SdhE is a small protein from Gammaproteobacteria that helps attach the FAD cofactor to succinate dehydrogenase. The site in question is a loop of serine, proline and aspartate residues, together with the helices around it.

Target sequence: MAEADRLRWRCRRGMRELDELLIPFYDNRYAGLDQGERLAFERLLEYADQVLLEVLMERMSPSDPDIAHVVAEIRRTVVPAT

Starting antibody Fv: VH: QVQLVQSGAEVKKPGASVKVSCKASGYTFTSYAINWVRQAPGQGLEWMGWINIKYGTTNYAQKVQGRVTMTADTSTSTAYMDLRSLRSDDTAVYYCARGNNEGPSIELDVWGQGTTVTVSS VL: DIVMTQTPLSLSVTPGQPASISCKSSQSLLDINGINNLYWYLQKPGQPPQLLIYKASNRASGVPDRFSGSGSGTDFTLKISRVEAEDVGIYYCMQDLFAPITFGQGTKVEIK

Folding the sequences together gives this model.
Amino acid sequence: MAEADRLRWRCRRGMRELDELLIPFYDNRYAGLDQGERLAFERLLEYADQVLLEVLMERMSPSDPDIAHVVAEIRRTVVPAT
Amino acid sequence: QVQLVQSGAEVKKPGASVKVSCKASGYTFTSYAINWVRQAPGQGLEWMGWINIKYGTTNYAQKVQGRVTMTADTSTSTAYMDLRSLRSDDTAVYYCARGNNEGPSIELDVWGQGTTVTVSS
Amino acid sequence: DIVMTQTPLSLSVTPGQPASISCKSSQSLLDINGINNLYWYLQKPGQPPQLLIYKASNRASGVPDRFSGSGSGTDFTLKISRVEAEDVGIYYCMQDLFAPITFGQGTKVEIK
Repeated sequence: MAEADRLRWRCRRGMRELDELLIPFYDNRYAGLDQGERLAFERLLEYADQVLLEVLMERMSPSDPDIAHVVAEIRRTVVPAT
Repeated sequence: QVQLVQSGAEVKKPGASVKVSCKASGYTFTSYAINWVRQAPGQGLEWMGWINIKYGTTNYAQKVQGRVTMTADTSTSTAYMDLRSLRSDDTAVYYCARGNNEGPSIELDVWGQGTTVTVSS
Repeated sequence: DIVMTQTPLSLSVTPGQPASISCKSSQSLLDINGINNLYWYLQKPGQPPQLLIYKASNRASGVPDRFSGSGSGTDFTLKISRVEAEDVGIYYCMQDLFAPITFGQGTKVEIK
């Protein structure tokens, strides 16, 4: 309970573009992730906001293949095809 | 004990395709990525891409984007790199290398012996 | 892309003498955890590359203590305190902070 609240708080970066990707992904998909995916998501949240934005906009690619997989999952879940 | 063993040398004509295999042993294959790195004669190392074995996600270098497909067969612990529309400047030794997934980096710690691909008319 | 620049590109060393190779990156390789994502490899003649140094300063298993790495951010150095005949080959630095993974051009070390 407190752990889940703390992780959700880490998704809230105070930057509209990030919050609109991270918070809905956390709320809708995090519970369905396997353990490796959850750990990679937590590592993704350790990026500085500027880097995290570039990564989520696919302007930079993570070298960590598990983080890259989670970025793809975030975009598939939250960024509509339209 | 950790080992990557690659398929043998290939001679191809321009426009053909090549598929190089990389068989892993001595570790849990699905726990690491496989990277592909090539080296043209007398030249340095050029990263081509990786495949996340567990999830199948790939990342390809821009120079080969659209011509390369990286796959894996977990039942045989074998990774594959398929390079299409070969050109003479694809002549190189092709290496597979294991990416360490511990932490945020991939650290290429174990390399295959290399596969020479020669593209000539 | 992060550009990796090595100097010198070629180095001829008297046996037993020290050698030093510089690697500079076009942007900082220091991550949020204070780790430098910089690696050194040796490619001996006819062999695949082998890992020497990981995370800028840590020797890989089996690597002699005459090899040391140092530096942070954008400036890194590999030192060999006493070059031996078995150290001949091409040395590469590499970064894995972001894809594409990039290497320096290589430094050829020879015995003179």

Every structure here, and every gain or loss in binding, is a computational estimate rather than a measurement. Numbering runs sequentially along each chain. Antibody residues are labelled heavy or light, and unlabelled residues belong to SdhE. Each mutant is built from, and compared with, the best design so far, called the template.

## Mutant 1: across the heavy loops

We begin with heavy A33G+N52S+P104Y+I106R. Heavy A33, N52 and I106 all rest against the target's P65, and heavy N52 hydrogen-bonds to that proline's backbone and to D66. Heavy P104 grazes S63 and D64.

The predicted effect on binding is a large impairment. No reliable pose emerges, so disruption around P65 is only a plausible explanation.

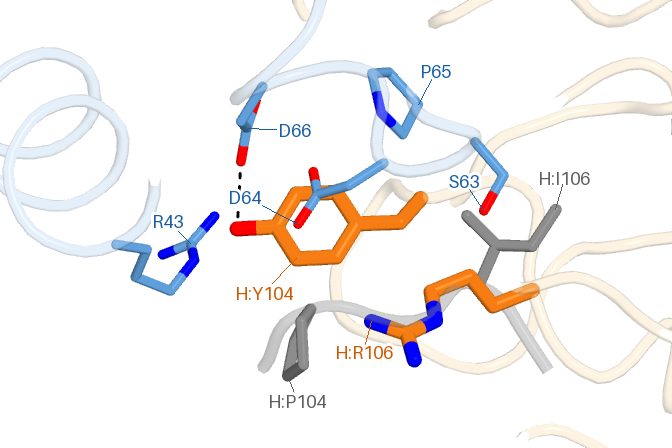
Heavy I106R+P104Y near R43 and S63 to D66, with old side chains gray, new ones orange and target residues blue. Each close-up shows one of several predicted models, with close polar atoms joined by dashes; a bond that most other predictions lack is treated as absent in the text.

## Mutant 2: tyrosine and isoleucine

Next is heavy Y55G + light I101T. Heavy Y55 hydrogen-bonds to D34 and lies against D34, E37 and H69, while light I101 has no lasting contact.

With this pair, predicted binding weakens sharply. The antibody cannot be placed with confidence. Losing the tyrosine ring is the natural suspect, though it is not tested alone.

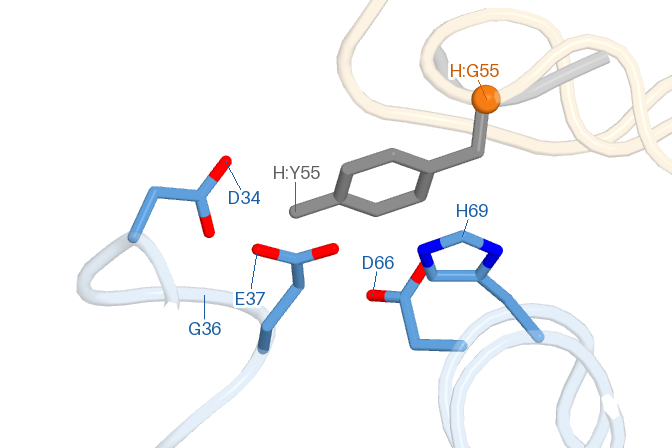
Heavy Y55G, laid onto the template's pose, near D34, E37 and H69.

## Mutant 3: CDR-H3 and CDR-L1

In heavy N100P + light I32F, the asparagine has no regular target partner and the isoleucine only brushes E46 and A48.

For binding, the pair is predicted to be beneficial, and it becomes the template. Light F32 settles against E46 and Y47. Heavy N101 gains a backbone-to-backbone hydrogen bond with D66 and heavy E102 a salt bridge with R43, while heavy I106 leaves P65. The larger ring probably covers more surface, and the proline may steer CDR-H3 toward its new partners.

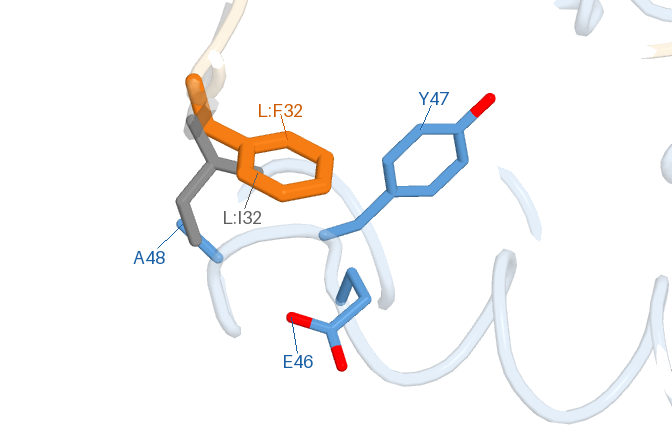
Light I32F beside E46, Y47 and A48.

## Mutant 4: two aromatics

Heavy E102W + light A99Y replaces a glutamate that pairs with R43 but sits near the like-charged D66, and an alanine bonded backbone to backbone with S61.

The binding outlook is likely very negative. There is no trustworthy pose to inspect, but the rings may be too bulky here.

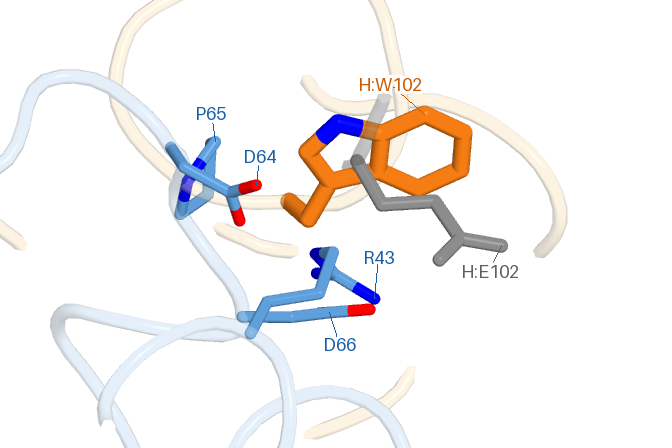
Heavy E102W, laid onto the template's pose, near R43 and D64 to D66.

## Mutant 5: CDR-H2 and CDR-L3

This mutant is heavy N52Y+T57S + light L97N+A99Q. Heavy N52 holds P65 and D66, heavy T57 hydrogen-bonds to H69, and the two light residues bond through their backbones to S63 and S61.

A severe impairment is the probable result. The pose is unresolved, and with both loops altered, no single mutation can be blamed.

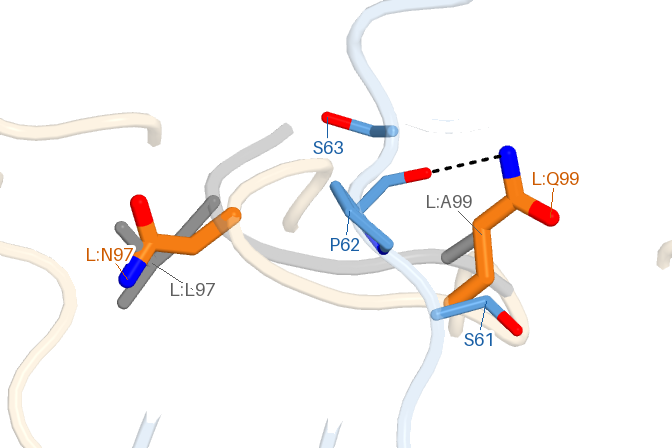
Light L97N+A99Q beside S61, P62 and S63.

## Mutant 6: CDR-H2 and CDR-H3

Heavy Y55F+T57Q+E102Q+G103P changes the residues that bond to D34, H69 and R43, plus a glycine that skims D64.

With these mutations, computed binding falls steeply, and no dependable pose remains. Removing the tyrosine hydroxyl and the glutamate charge may cost polar contacts, while proline restricts a flexible backbone.

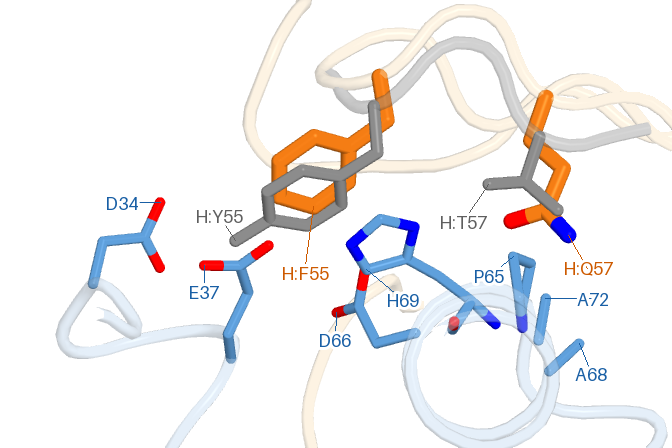
Heavy Y55F+T57Q near D34, E37, D66 and H69.

## Mutant 7: both CDR3 loops

Now comes heavy I106V+E107I + light D96S+A99L. Neither heavy residue contacts the target consistently. The backbone of light D96 bonds to S63, and light A99 sits on S61.

The set is predicted to benefit binding and is carried forward. Both light positions keep their backbone bonds, and light L99 also reaches S63. Heavy V106 meets S63 and P65, heavy W50 trades A68 for S63 and D64, and heavy I107 finds no steady partner. Closer packing on the loop probably helps, as may shedding negative charge opposite an acidic site.

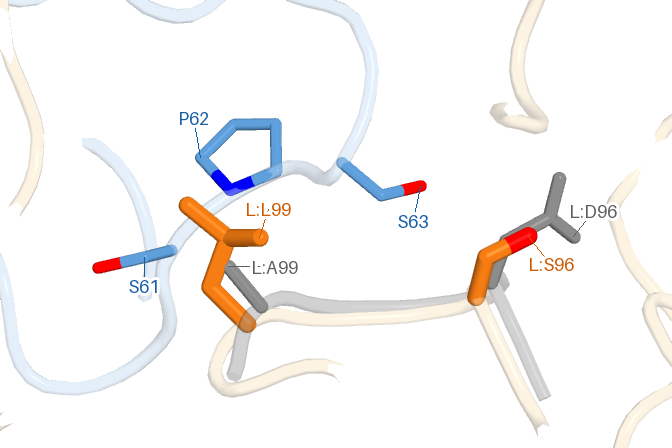
Light D96S+A99L beside S61, P62 and S63.

## Mutant 8: both sides of the target loop

Here we try heavy N52S+N101T+I107P + light L99A. Both asparagines bond to D66, heavy I107 has no steady contact, and light L99 covers S61 and S63.

The computed outlook for binding is strongly negative. Heavy S52 only grazes P65, heavy T101 loses D66, and light A99 keeps S61 but not S63. Lost hydrogen bonds and thinner packing probably add up.

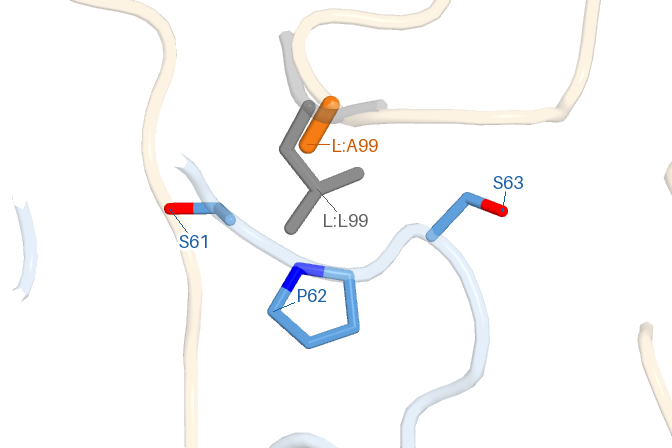
Light L99A beside S61, P62 and S63.

## Mutant 9: rings and amides

Heavy N52W+T57Y+E102Q+G103N alters the CDR-H2 partners of P65, D66 and H69. In this template heavy E102 only brushes the target, and the backbone of heavy G103 bonds to D64.

The prediction is a major impairment, with no credible pose. Large rings may not fit where short polar side chains make close hydrogen bonds.

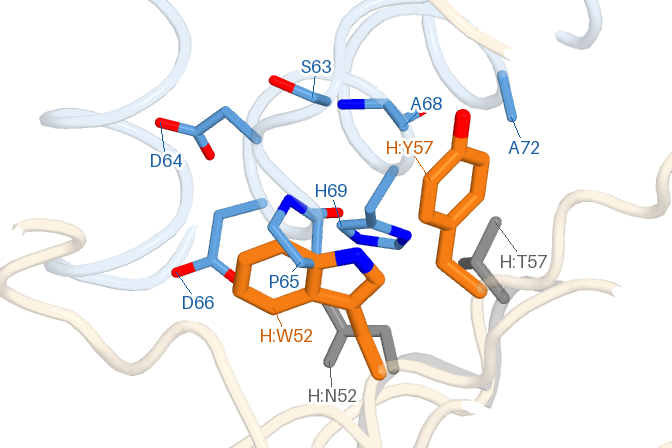
Heavy N52W+T57Y, laid onto the template's pose, near P65, D66 and H69.

## Mutant 10: size and charge

Heavy A33F+Y55N+E102K swaps the alanine on P65, the tyrosine across D34, E37 and H69, and the glutamate near R43.

With this trio, modelled binding weakens. The antibody shifts, none of the new residues holds a contact, and heavy W50 comes off D64 and P65. Light F32 picks up R43 and I67, apparently too little to compensate. Crowding at P65 and loss of the tyrosine could both drive the shift.

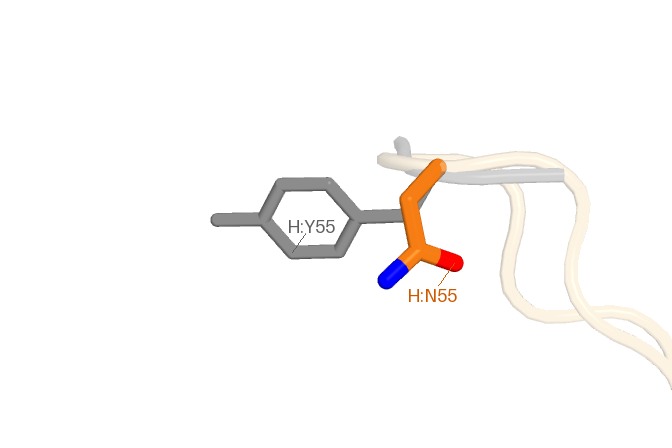
Heavy Y55N, with the template laid onto the new pose and no target residue close enough to draw.

## Mutant 11: around the rim

In heavy K54R+P104G + light I101L, the lysine skims D34, the proline's backbone bonds to S63, and the isoleucine has no stable contact.

For binding, this combination is computed to be beneficial, making it the new template. The contacts do not explain why. Neither new heavy residue engages the target steadily, light L101 just grazes S63, and heavy V106 loses its packing.

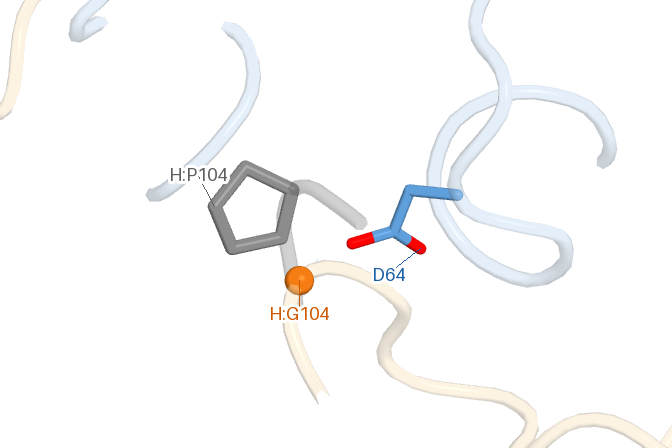
Heavy P104G near D64.

## Mutant 12: aromatics and positive charges

Next is heavy W50R+Y55W + light S96K+L99I. Heavy W50 lies along S63 to P65, and heavy Y55 spans D34, E37 and H69. Light S96 bonds to S63, and light L99 covers S61 to S63.

The expected outlook for binding is much poorer. Many contacts survive: heavy R50 bonds to the backbone of P62 and S63, and heavy W55 adds G36 and D66, though it loses a bond to the E37 backbone. Light I99 keeps only S61. Reduced loop coverage and the cost of burying charge may outweigh the additions.

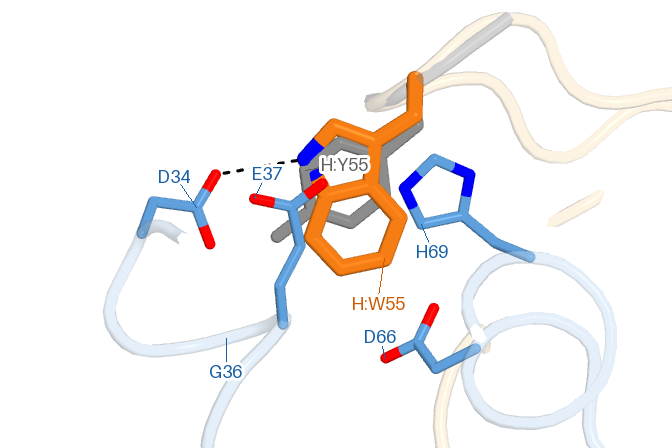
Heavy Y55W among D34, G36, E37, D66 and H69.

## Mutant 13: glycine and phenylalanine

Heavy G103H + light F98L changes a glycine that brushes D64 and P65 and a ring that leans on M60.

The probable effect on binding is a large impairment. Light L98 still meets M60, but heavy H103 has no steady partner and heavy N101 lets go of D66. CDR-H3 may need glycine to adopt its shape, and leucine may be a poor substitute for a ring against methionine.

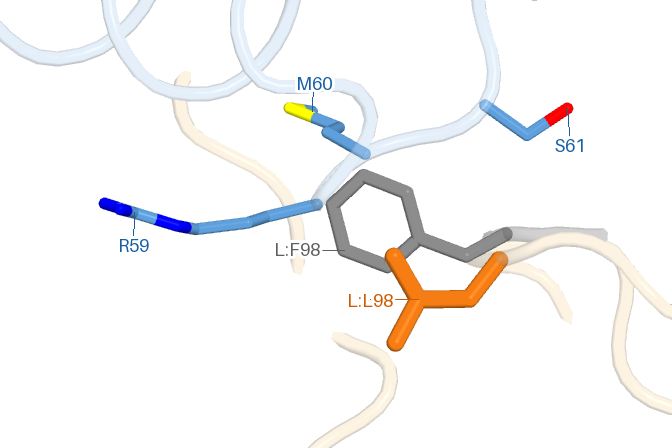
Light F98L near R59, M60 and S61, with the template laid onto the new pose.

## Mutant 14: serine, glutamate and valine

Heavy N52S+T57E + light L99V revisits the asparagine on P65 and D66, the threonine on H69, and the leucine on S61 to S63.

With these changes, binding is predicted to weaken. Heavy E57 keeps H69 and adds a salt bridge to R76. However, heavy S52 lacks the asparagine's hydrogen bonds, heavy Y55 loses its bond to D34, and light V99 misses P62. The new ion pair apparently cannot repay those losses.

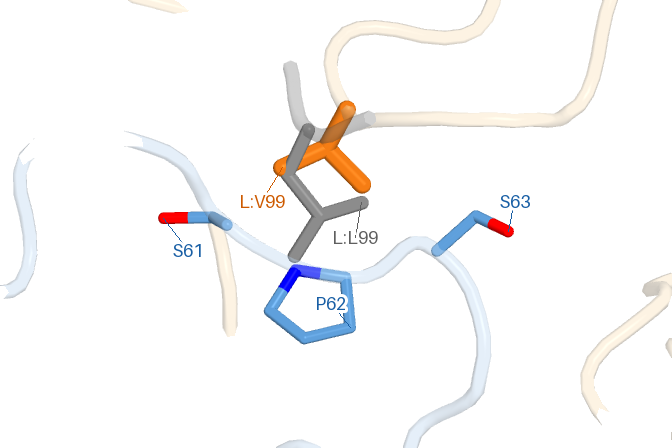
Light L99V beside S61, P62 and S63.

## Mutant 15: smaller polar residues

Heavy T57S + light F98N trims the side chains resting on H69 and M60.

For binding, the pair is predicted to be very harmful. Heavy S57 hardly reaches H69, suggesting that threonine's methyl group helps position its hydroxyl. Light N98 still touches M60, but a polar amide probably suits that greasy side chain poorly.

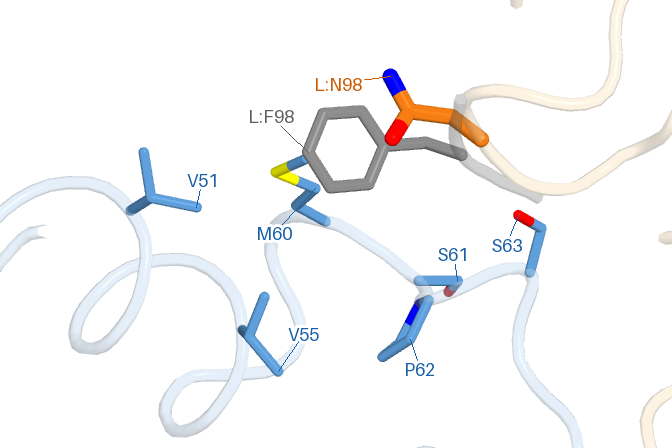
Light F98N near V51, V55 and M60 to S63.

## Mutant 16: lysine, aspartate and valine

In heavy N52K+E102D + light F32V, the asparagine holds P65 and D66, the glutamate grazes R43, D64 and D66, and the ring covers E46 and Y47.

The binding outlook is likely far worse. No convincing pose forms. Lysine may be too long to reproduce the asparagine's bonds, and valine too short to replace the ring.

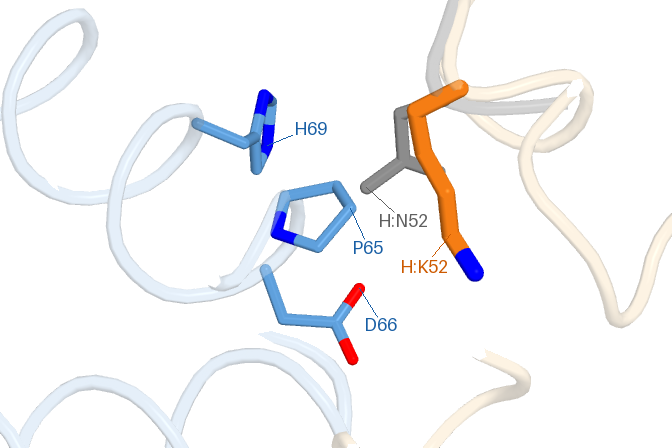
Heavy N52K near P65, D66 and H69.

## Mutant 17: beside P65

Heavy A33V+P100L enlarges an alanine that presses on P65 and a proline that only skims it.

The predicted effect on binding is an impairment. Heavy V33 keeps P65, while heavy L100 has no lasting contact. Heavy N52 stops packing against P65, and heavy N101 exchanges its backbone bond to D66 for contacts with D64 and P65. Mild crowding or a looser CDR-H3 could be responsible.

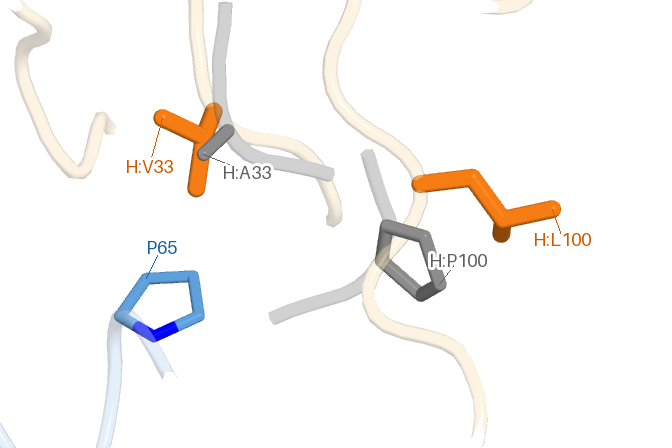
Heavy A33V+P100L around P65.

## What SdhE wants from a binder

The best design is mutant 11, carrying heavy K54R+N100P+P104G+I106V+E107I and light I32F+D96S+A99L+I101L. Its modelled interface is confident, and it is predicted to bind far better than the start.

Final sequence: VH: QVQLVQSGAEVKKPGASVKVSCKASGYTFTSYAINWVRQAPGQGLEWMGWINIRYGTTNYAQKVQGRVTMTADTSTSTAYMDLRSLRSDDTAVYYCARGPNEGGSVILDVWGQGTTVTVSS VL: DIVMTQTPLSLSVTPGQPASISCKSSQSLLDFNGINNLYWYLQKPGQPPQLLIYKASNRASGVPDRFSGSGSGTDFTLKISRVEAEDVGIYYCMQSLFLPLTFGQGTKVEIK

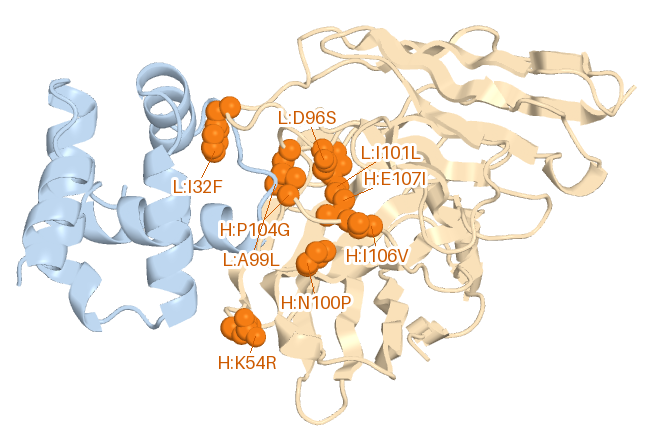
The final complex, with SdhE pale blue, the antibody pale orange and mutated side chains as orange spheres.

The predictions favor a close fit around P65: a small residue at heavy 33, tryptophan at heavy 50, and asparagine at heavy 52 to bond with the P65 backbone and D66. Alongside, they favor tyrosine at heavy 55 for D34, E37 and H69, and threonine at heavy 57 for H69. The backbone of heavy N101 should meet D66, an arrangement that heavy P100 and heavy G103 may support.

On the light chain, they favor aromatic rings at light 32 and 98, against E46 and Y47 and against M60 respectively, with leucine at light 99 along S61 to S63. Backbone hydrogen bonds from light 96, 97 and 99 hold that same stretch.

Because the mutations come in groups, these individual preferences are inferences. The predictions argue against crowding P65, shrinking the contacting rings, or giving up central hydrogen bonds for extra contacts at the edge.